The target is a DUF1830 domain-containing protein from an unclassified Leptolyngbya, and the binder is a nanobody of 120 residues. Both are numbered sequentially along the chains shown, so the nanobody numbers follow no antibody scheme.

Target sequence: MTQILDVLPTRHPHQILCRYSNRSPNLQVVHIANIPHWYFERVVFPHDSLLFAAILGATLEIYGVEGITTLRADSIPCERLQMTPSD

Parent sequence at the outset: QVQLQESGGGLVQPGGSLRLSCAASGLEGVVIRMSWYRQAPGKERELVATTSLISGKTQYADSVKGRFTISRDNAKNTVSLQMNSLKPEDTAVYYCNLQLIYRNELYDYWGQGTQVTVSS

A model of the two together, with the target as the first chain:
């Protein structure tokens, strides 16, 4: 399985380490669309987690896949996904 | 059965242009992205360009930014790669790739490849 990775734009003084967990029984596609010149998209398997670095201010868009359609299931500011030491 | 058909490869001089196309057929489920990869002799296959059918965003390898453009036509299951200002370093077999989700499973499909040769 191939996932597309991108390098964050040059010089990001406010990067945060994030975790997103897919607590559904379905595959999800997640992406960040609000950061110019940055492509971030991943598939997250059921009950699995994704670790990623994001620029402060980024928003993670969550899409569920059902039949032949995708529906946006959620939109989460990445600040809400920031990992803590106890994670 | 999902099939990907590439076309548009060939021999071109440095500085020239080519347009690759990839037509997908036999699709079931939801296509999430279509991409172009390339592989030069003795090298590993590398991503050249991708377009998300979910977000509409595109991504390019640094080596082709500003020279290559990936696009979808209005029919959605055809993707093209416009390659301008071609260099000898662009010589490779170019492969179309498609990812889709069907019955809650992720699948990758690959075309047979089309040769691009940039040479005097």
């Amino acid at each position: 399985m191939t996932q597309i990775l991108d390098v964050l734009p040059t010089r990001h003084p406010h990067q945060i380490l994030c975790r997103y967990s897919n607590r559904s029984p379905n595959l999800q596609v997640v992406h960040i669309a609000n950061i110019p010149h940055w492509y971030f998209e991943r598939v997250v398997f059921p009950h699995d987690s994704l670790l990623f670095a994001a620029i402060l201010g980024a928003t993670l868009e969550i899409y569920g896949v059902e039949g032949i359609t995708t529906l946006r299931a959620d939109s989460i500011p990445c600040e809400r996904l920031q990992m803590t030491p106890s994670d | 059965q999902v099939q990907l058909q590439e076309s548009g490869g060939g021999l071109v001089q440095p500085g020239g242009s080519l347009r690759l196309s990839c037509a997908a057929s036999g699709l079931e489920g939801v296509v999430i992205r279509m991409s172009w990869y390339r592989q030069a002799p003795g090298k590993e296959r590398e991503l050249v360009a991708t377009t998300s059918l979910i977000s509409g965003k595109t991504q390019y390898a640094d080596s082709v930014k500003g020279r290559f453009t990936i696009s979808r036509d209005n029919a959605k299951n055809t993707v093209s790669l416009q390659m301008n200002s071609l260099k000898p370093e662009d010589t490779a077999v170019y492969y179309c790739n498609l990812q889709l989700i069907y019955r809650n499973e992720l699948y990758d499909y690959w075309g047979q490849g089309t040769q691009v040769t940039v040479s005097s």

The site on the target is a largely hydrophobic strand surface, with V29, V43, Y63 and V65 exposed, bordered by loops that carry P25, N26, L27, Y39, F45, P46, G67 and I68. E41 is its one acidic residue. The nanobody's CDR1 lies over V29, V65 and I68, its CDR2 over Y39, E41 and Y63, and its CDR3 over L27, V43 and the P25–L27 loop. Structures, gains, losses and null effects are all computational estimates, not measurements.

The first mutant is S52H/K57H/Y102L. In CDR2, S52 touches target Y39 and hydrogen-bonds to E41, while the K57 side chain hydrogen-bonds to the backbone of A33, I35 and W38. Y102, in CDR3, has no lasting contact. The complex formed by the target and this mutant is predicted to be tighter than with the parent sequence, and all three mutations are carried forward. H52 now covers both Y39 and E41 and keeps the hydrogen bond; H57 keeps only Y39. An aromatic, polar histidine plausibly suits a tyrosine beside an acid, though the three mutations are not separated.

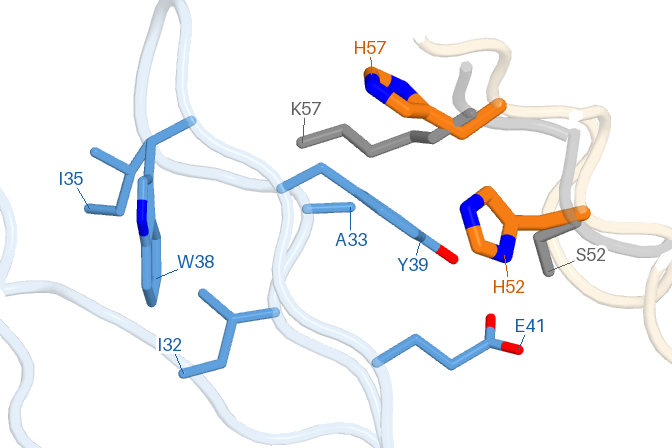
Close-up of S52H and K57H, with the old side chains in gray, the new ones in orange and target residues I32, A33, I35, W38, Y39 and E41 in blue. The close-ups each come from a single predicted structure, whose polar contacts are dashed; the text goes by what most predictions agree on, which may be fewer bonds.

The next mutant is V30A/S55V/I101L. V30 (CDR1) covers target V65 and I68, S55 (CDR2) contacts and hydrogen-bonds to Y39, and I101 (CDR3) sits against L27 and V65. What V30A/S55V/I101L does to predicted binding is weaken it, by a large margin, so the parent sequence stands. The model gives no reliable placement, so new contacts cannot be read. Alanine's smaller side chain may leave V65 and I68 poorly covered.

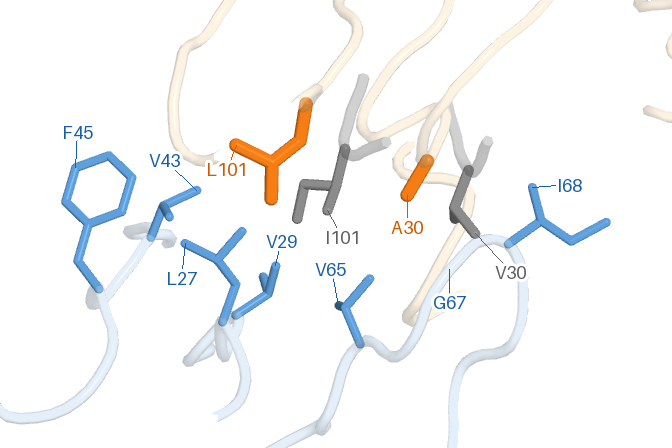
Close-up of V30A and I101L near target residues L27, V29, V43, F45, V65, G67 and I68.

I32L/S55G changes I32 (CDR1), which rests on target V29, and S55, with its Y39 contacts. When I32L/S55G is introduced, the modelled complex is about the same as before, and the parent sequence is kept. L32 still covers V29, while G55, lacking a side chain, touches nothing lastingly. Binder R33 regains a salt bridge with E41, which may offset that loss.

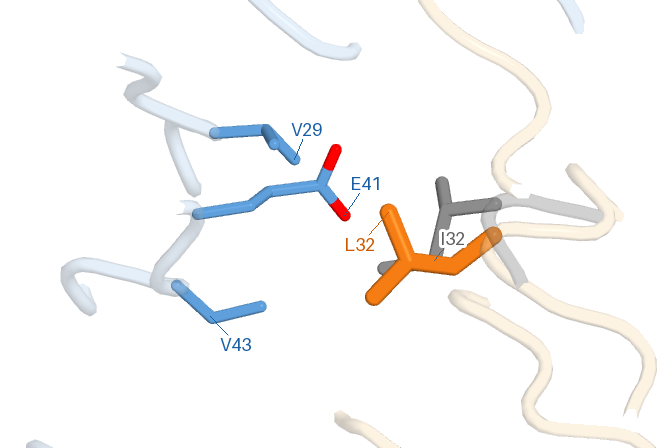
Close-up of I32L near target residues V29, E41 and V43.

I32L/S55T/L106M brings in L106 of CDR3, which lies against target V43 and F45; I32 and S55 start from the contacts just described. For this mutant, association with the target is predicted to be disfavored relative to the parent sequence, which is retained. L32 moves to V43, T55 touches H31 and Y63, and M106 holds no lasting contact. The lost hydrophobic cover from L106 is a likely cost, but S55T is not ruled out.

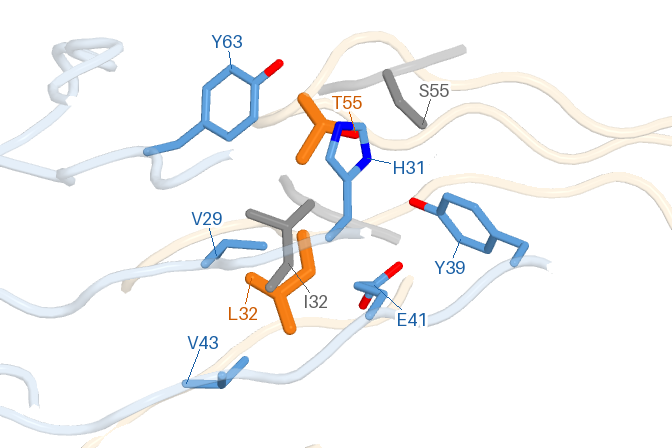
Close-up of I32L and S55T near target residues V29, H31, Y39, E41, V43 and Y63.

I54L/I101E/L106F alters three hydrophobic residues: I54 (CDR2) on target V29, Y63 and T70, I101 on L27 and V65, and L106 on V43 and F45. I54L/I101E/L106F is predicted to disfavor complex formation strongly, and none of it is kept. The binder's placement is too uncertain to read contacts. An acid facing L27 and V65 is a plausible cause, yet the other two mutations may contribute.

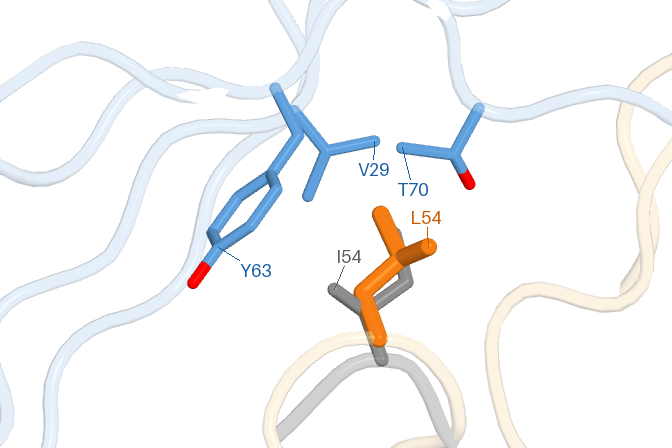
Close-up of I54L near target residues V29, Y63 and T70.

I32L/N104S pairs the CDR1 mutation with one in CDR3, where the N104 side chain hydrogen-bonds to the backbone of target P25 and L27 and rests on N26. I32L/N104S weakens predicted binding, and the parent sequence stays. L32 still meets V29 and R33 pairs with E41, but S104 only grazes P25, N26, L27 and F45. Serine is shorter than asparagine, which may explain the lost hydrogen bonds.

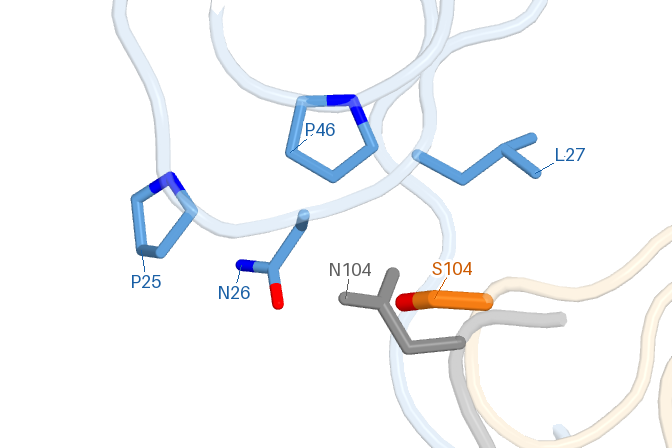
Close-up of N104S near target residues P25, N26, L27 and P46.

G29K/I54L/N104Y changes G29 (CDR1), which only brushes target I68, along with I54 on V29, Y63 and T70, and N104 with its loop hydrogen bonds. The complex formed by this mutant is likely much looser than with the parent sequence, which is kept. No dependable arrangement emerges, so the contacts cannot assign blame. A bulky tyrosine may not fit where N104 meets the loop.

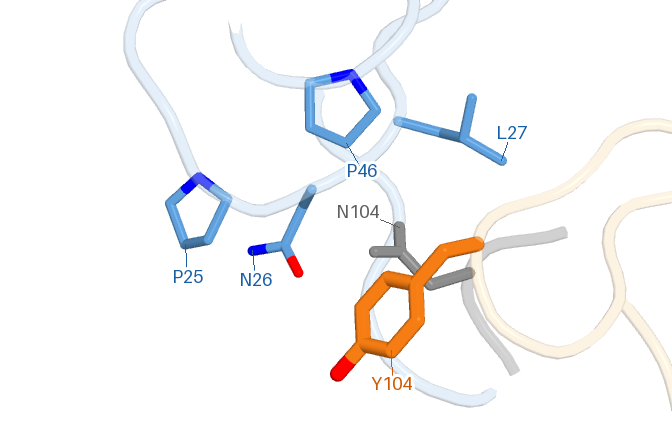
Close-up of N104Y, with the mutant laid onto the parent's pose, near target residues P25, N26, L27 and P46.

I101V/D108S changes two CDR3 residues: I101, on target L27 and V65, and D108, which makes no lasting contact. What I101V/D108S does to predicted binding is strengthen it, and both mutations join the parent sequence. V101 holds the same two residues, while R33 pairs with E41, S55 reaches H31 and N104 adds L27. Valine may serve this spot with less bulk, but D108S could share the credit.

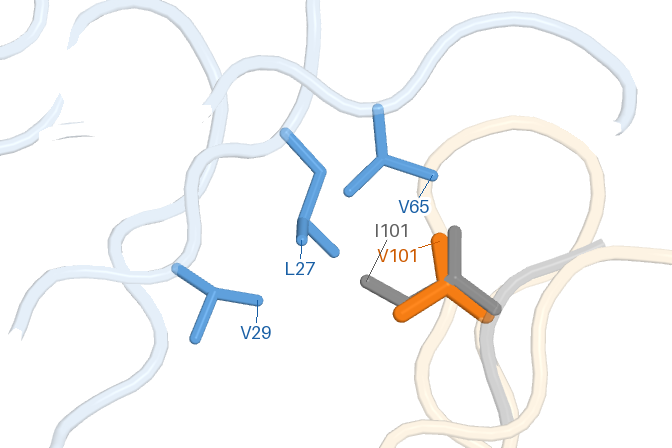
Close-up of I101V near target residues L27, V29 and V65.

I32P/E105G replaces I32, on target V29, and E105 (CDR3), which lightly meets L27 and F45. When I32P/E105G is introduced, the complex is predicted to be far weaker, so the parent sequence is unchanged. The pose is unreliable, and new contacts cannot be given. Proline is smaller than isoleucine and may cover V29 less well.

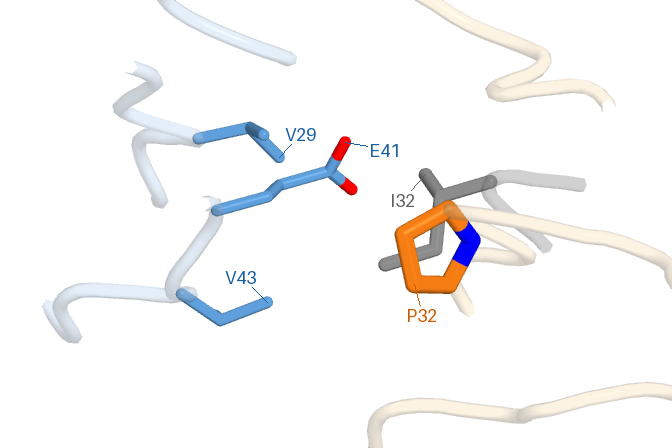
Close-up of I32P near target residues V29, E41 and V43.

H52Y/H57E/Q99A returns to CDR2, where H52 covers target Y39 and E41 and hydrogen-bonds to E41, and H57 touches Y39; Q99 (CDR3) has no lasting contact. For this mutant, association with the target is predicted to be strongly disfavored relative to the parent sequence, which stays. Y52 keeps both neighbors but not the hydrogen bond, E57 touches A33 and Y39, and N104 loses L27 and P46. The missing bond to E41 may matter, though H57E is an equal suspect.

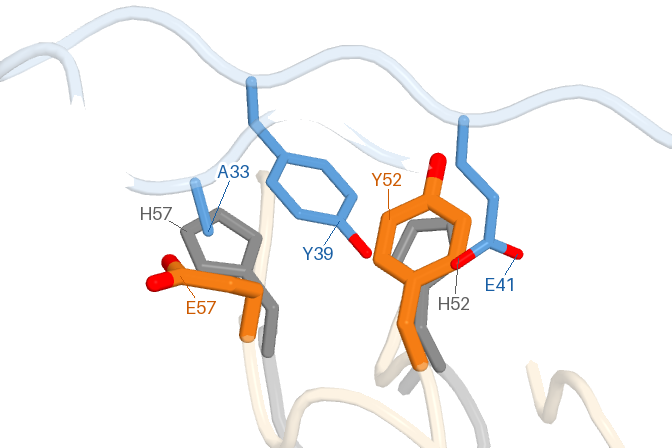
Close-up of H52Y and H57E near target residues A33, Y39 and E41.

I32V/Q99N trims I32, on target V29, and changes Q99, which has no lasting contact. I32V/Q99N likely disfavors complex formation, by computed estimate, and is not carried forward. V32 makes only slight contact with V29 and E41, and N99 makes none that lasts. Valine's smaller side chain probably fills the space over V29 less fully.

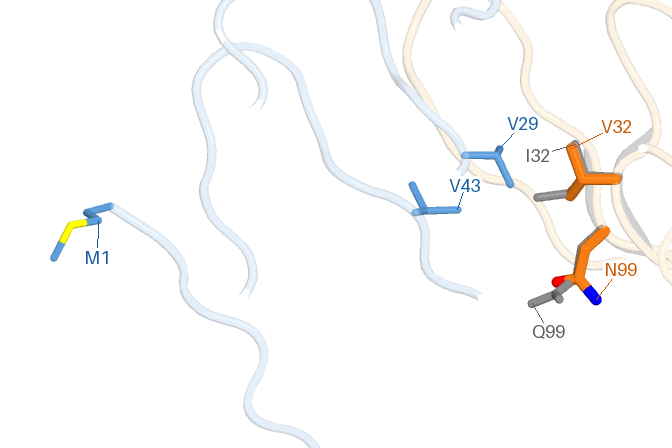
Close-up of I32V and Q99N near target residues M1, V29 and V43.

R33W/V101N replaces R33 (CDR1), salt-bridged to target E41, and V101, which covers L27 and V65. R33W/V101N severely weakens predicted binding, and the parent sequence is retained. With no trustworthy pose, the contacts stay unknown. Tryptophan cannot supply the charge that pairs with E41, and asparagine is polar where the target is hydrophobic; either could be responsible.

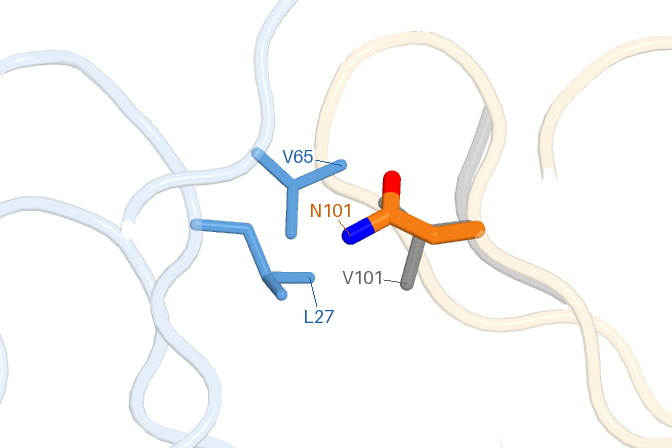
Close-up of V101N, with the mutant laid onto the parent's pose, near target residues L27 and V65.

L53V/T58E/L100E changes two CDR2 residues and one in CDR3, none of which has a lasting target contact. The complex formed by the target and this mutant is predicted to be tighter than with the parent sequence, and all three mutations are carried forward. The new residues make no lasting contact either, and N104 even gives up L27. The contacts therefore do not explain the gain.

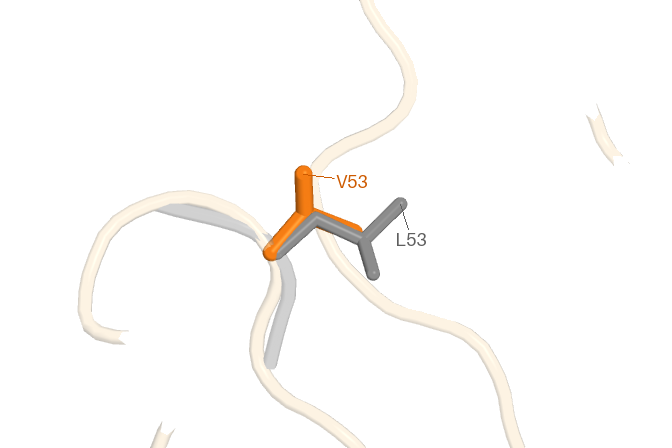
Close-up of L53V, with no target residue close enough to be drawn.

H57K/E100R/V101I changes H57, on target Y39, E100, which touches nothing lastingly, and V101, on L27 and V65. What H57K/E100R/V101I does to predicted binding is weaken it, so the parent sequence stands. K57 and I101 keep their predecessors' contacts and R100 gains none; N104 loses P46. The larger isoleucine may fit less well than valine, but the contacts settle little.

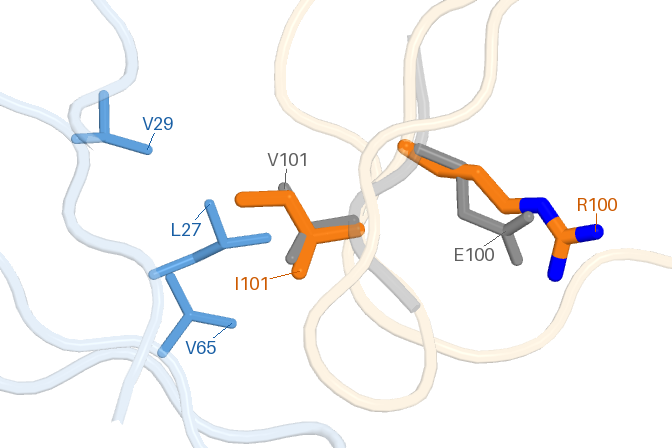
Close-up of V101I and E100R near target residues L27, V29 and V65.

H52S/H57Y/Q99R changes H52, with its contacts to target Y39 and E41, H57, on Y39, and the non-contacting Q99. When H52S/H57Y/Q99R is introduced, the complex is predicted to be weaker, and the parent sequence is kept. S52 hydrogen-bonds to Y39 and E41 but no longer covers them, Y57 stays on Y39, and R99 finds no lasting partner. Serine's small size may be the shortfall.

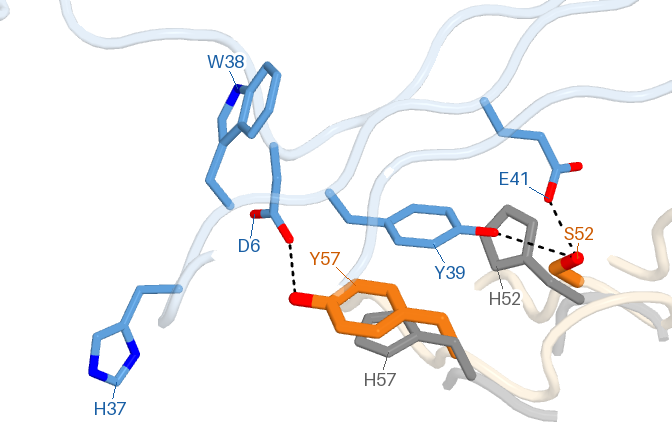
Close-up of H52S and H57Y near target residues D6, H37, W38, Y39 and E41.

I54A/N104T/L106F changes I54, on target V29, Y63 and T70, N104, with its loop hydrogen bonds and contacts to N26 and P46, and L106, on V43. For this mutant, association with the target is predicted to be strongly disfavored relative to the parent sequence, which remains. The pose shifts: A54 loses T70, T104 meets only F45, F106 covers V43 and F45, and I32 leaves V29. Alanine's lost bulk is one plausible cause among three.

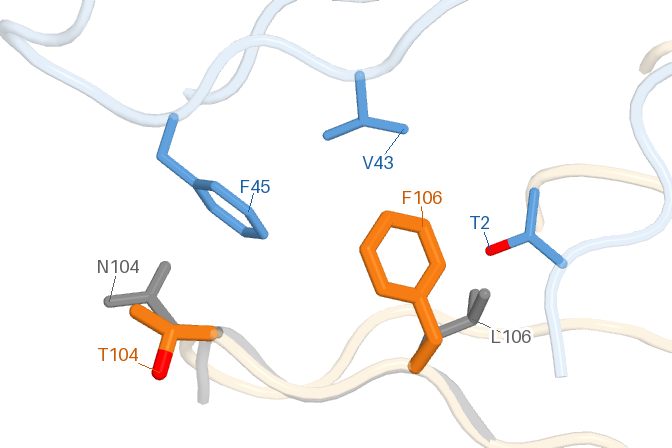
Close-up of N104T and L106F, with the old binder laid onto the new pose, near target residues T2, V43 and F45.

N104D/L106F again changes N104, at the P25–L27 loop, and L106, on target V43. N104D/L106F is predicted to disfavor complex formation strongly, and neither mutation is kept. F106 still rests on V43, but D104 only skims L27 and F45, without hydrogen bonds to the loop. Replacing a neutral amide with a negative charge may explain that, though L106F is not cleared.

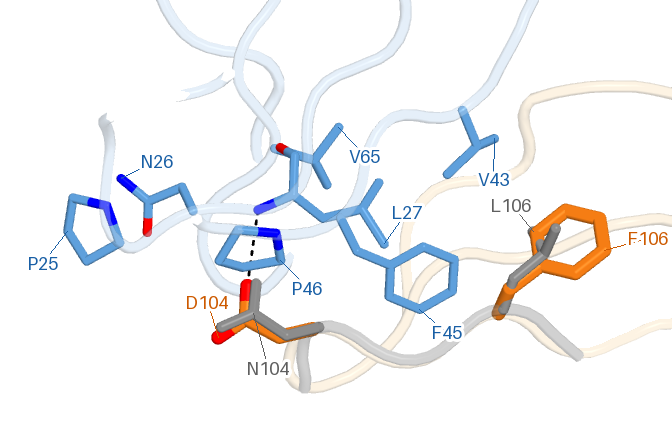
Close-up of N104D and L106F near target residues P25, N26, L27, V43, F45, P46 and V65.

V30F/S55I/H57Q changes V30, on target V65 and I68, S55, which touches H31 and Y39 and hydrogen-bonds to Y39, and H57, on Y39. V30F/S55I/H57Q greatly weakens predicted binding, and the parent sequence is unchanged. F30 spreads over V65, I68, T69 and T70, but I55 keeps only H31, Q57 merely grazes A33 and Y39, and H52 loses Y39. Nonpolar isoleucine cannot replace serine's hydrogen bond, a likely part of the loss.

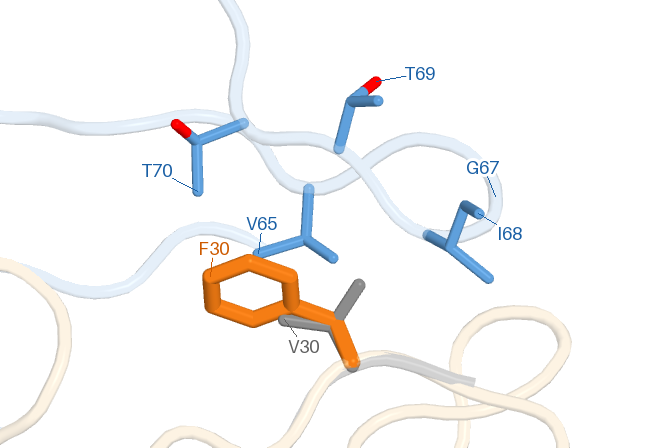
Close-up of V30F near target residues V65, G67, I68, T69 and T70.

The best design overall is therefore the parent sequence as it stands after L53V/T58E/L100E. It combines S52H, L53V, K57H, T58E, L100E, I101V, Y102L and D108S, and its predicted binding is far better than that of the starting nanobody.

Final sequence: QVQLQESGGGLVQPGGSLRLSCAASGLEGVVIRMSWYRQAPGKERELVATTHVISGHEQYADSVKGRFTISRDNAKNTVSLQMNSLKPEDTAVYYCNLQEVLRNELYSYWGQGTQVTVSS

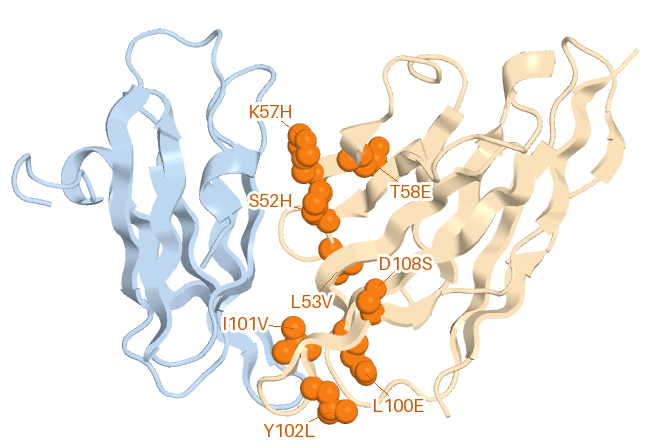
The whole final complex, with the target in pale blue, the binder in pale orange and the side chains that differ from the start as orange spheres.

For this target, the predictions favor a binder that covers the hydrophobic strands with side chains of the right size and meets the polar spots precisely. Position 32 wants a branched hydrophobic residue on V29: isoleucine serves, leucine is tolerated in one pairing, and mutants with valine or proline do worse. Position 54 favors isoleucine over V29, Y63 and T70, and position 30 favors valine on V65 and I68, where added phenylalanine contacts bring no predicted gain. Position 101 favors valine against L27 and V65; mutants with an acid or asparagine there fare far worse. Leucine at 106 looks best on V43, since every mutant with methionine or phenylalanine loses ground.

Among polar positions, N104 is the most consistent: serine, tyrosine, threonine and aspartate all appear in weaker mutants, so its side-chain hydrogen bonds to the P25–L27 loop are worth protecting. Histidine at 52 both covers Y39 and E41 and hydrogen-bonds to E41, while tyrosine and serine each keep only part of that. Histidine at 57 also looks favorable beside Y39, and serine at 55 is a sound default, although glycine is tolerated alongside I32L. R33 can pair with E41, but that salt bridge also forms in mutants that gain nothing, so it is no guarantee. Most of these mutations are tested together, so the lessons for single positions remain provisional, and the benefit of L53V/T58E/L100E, away from the contacts, remains unexplained.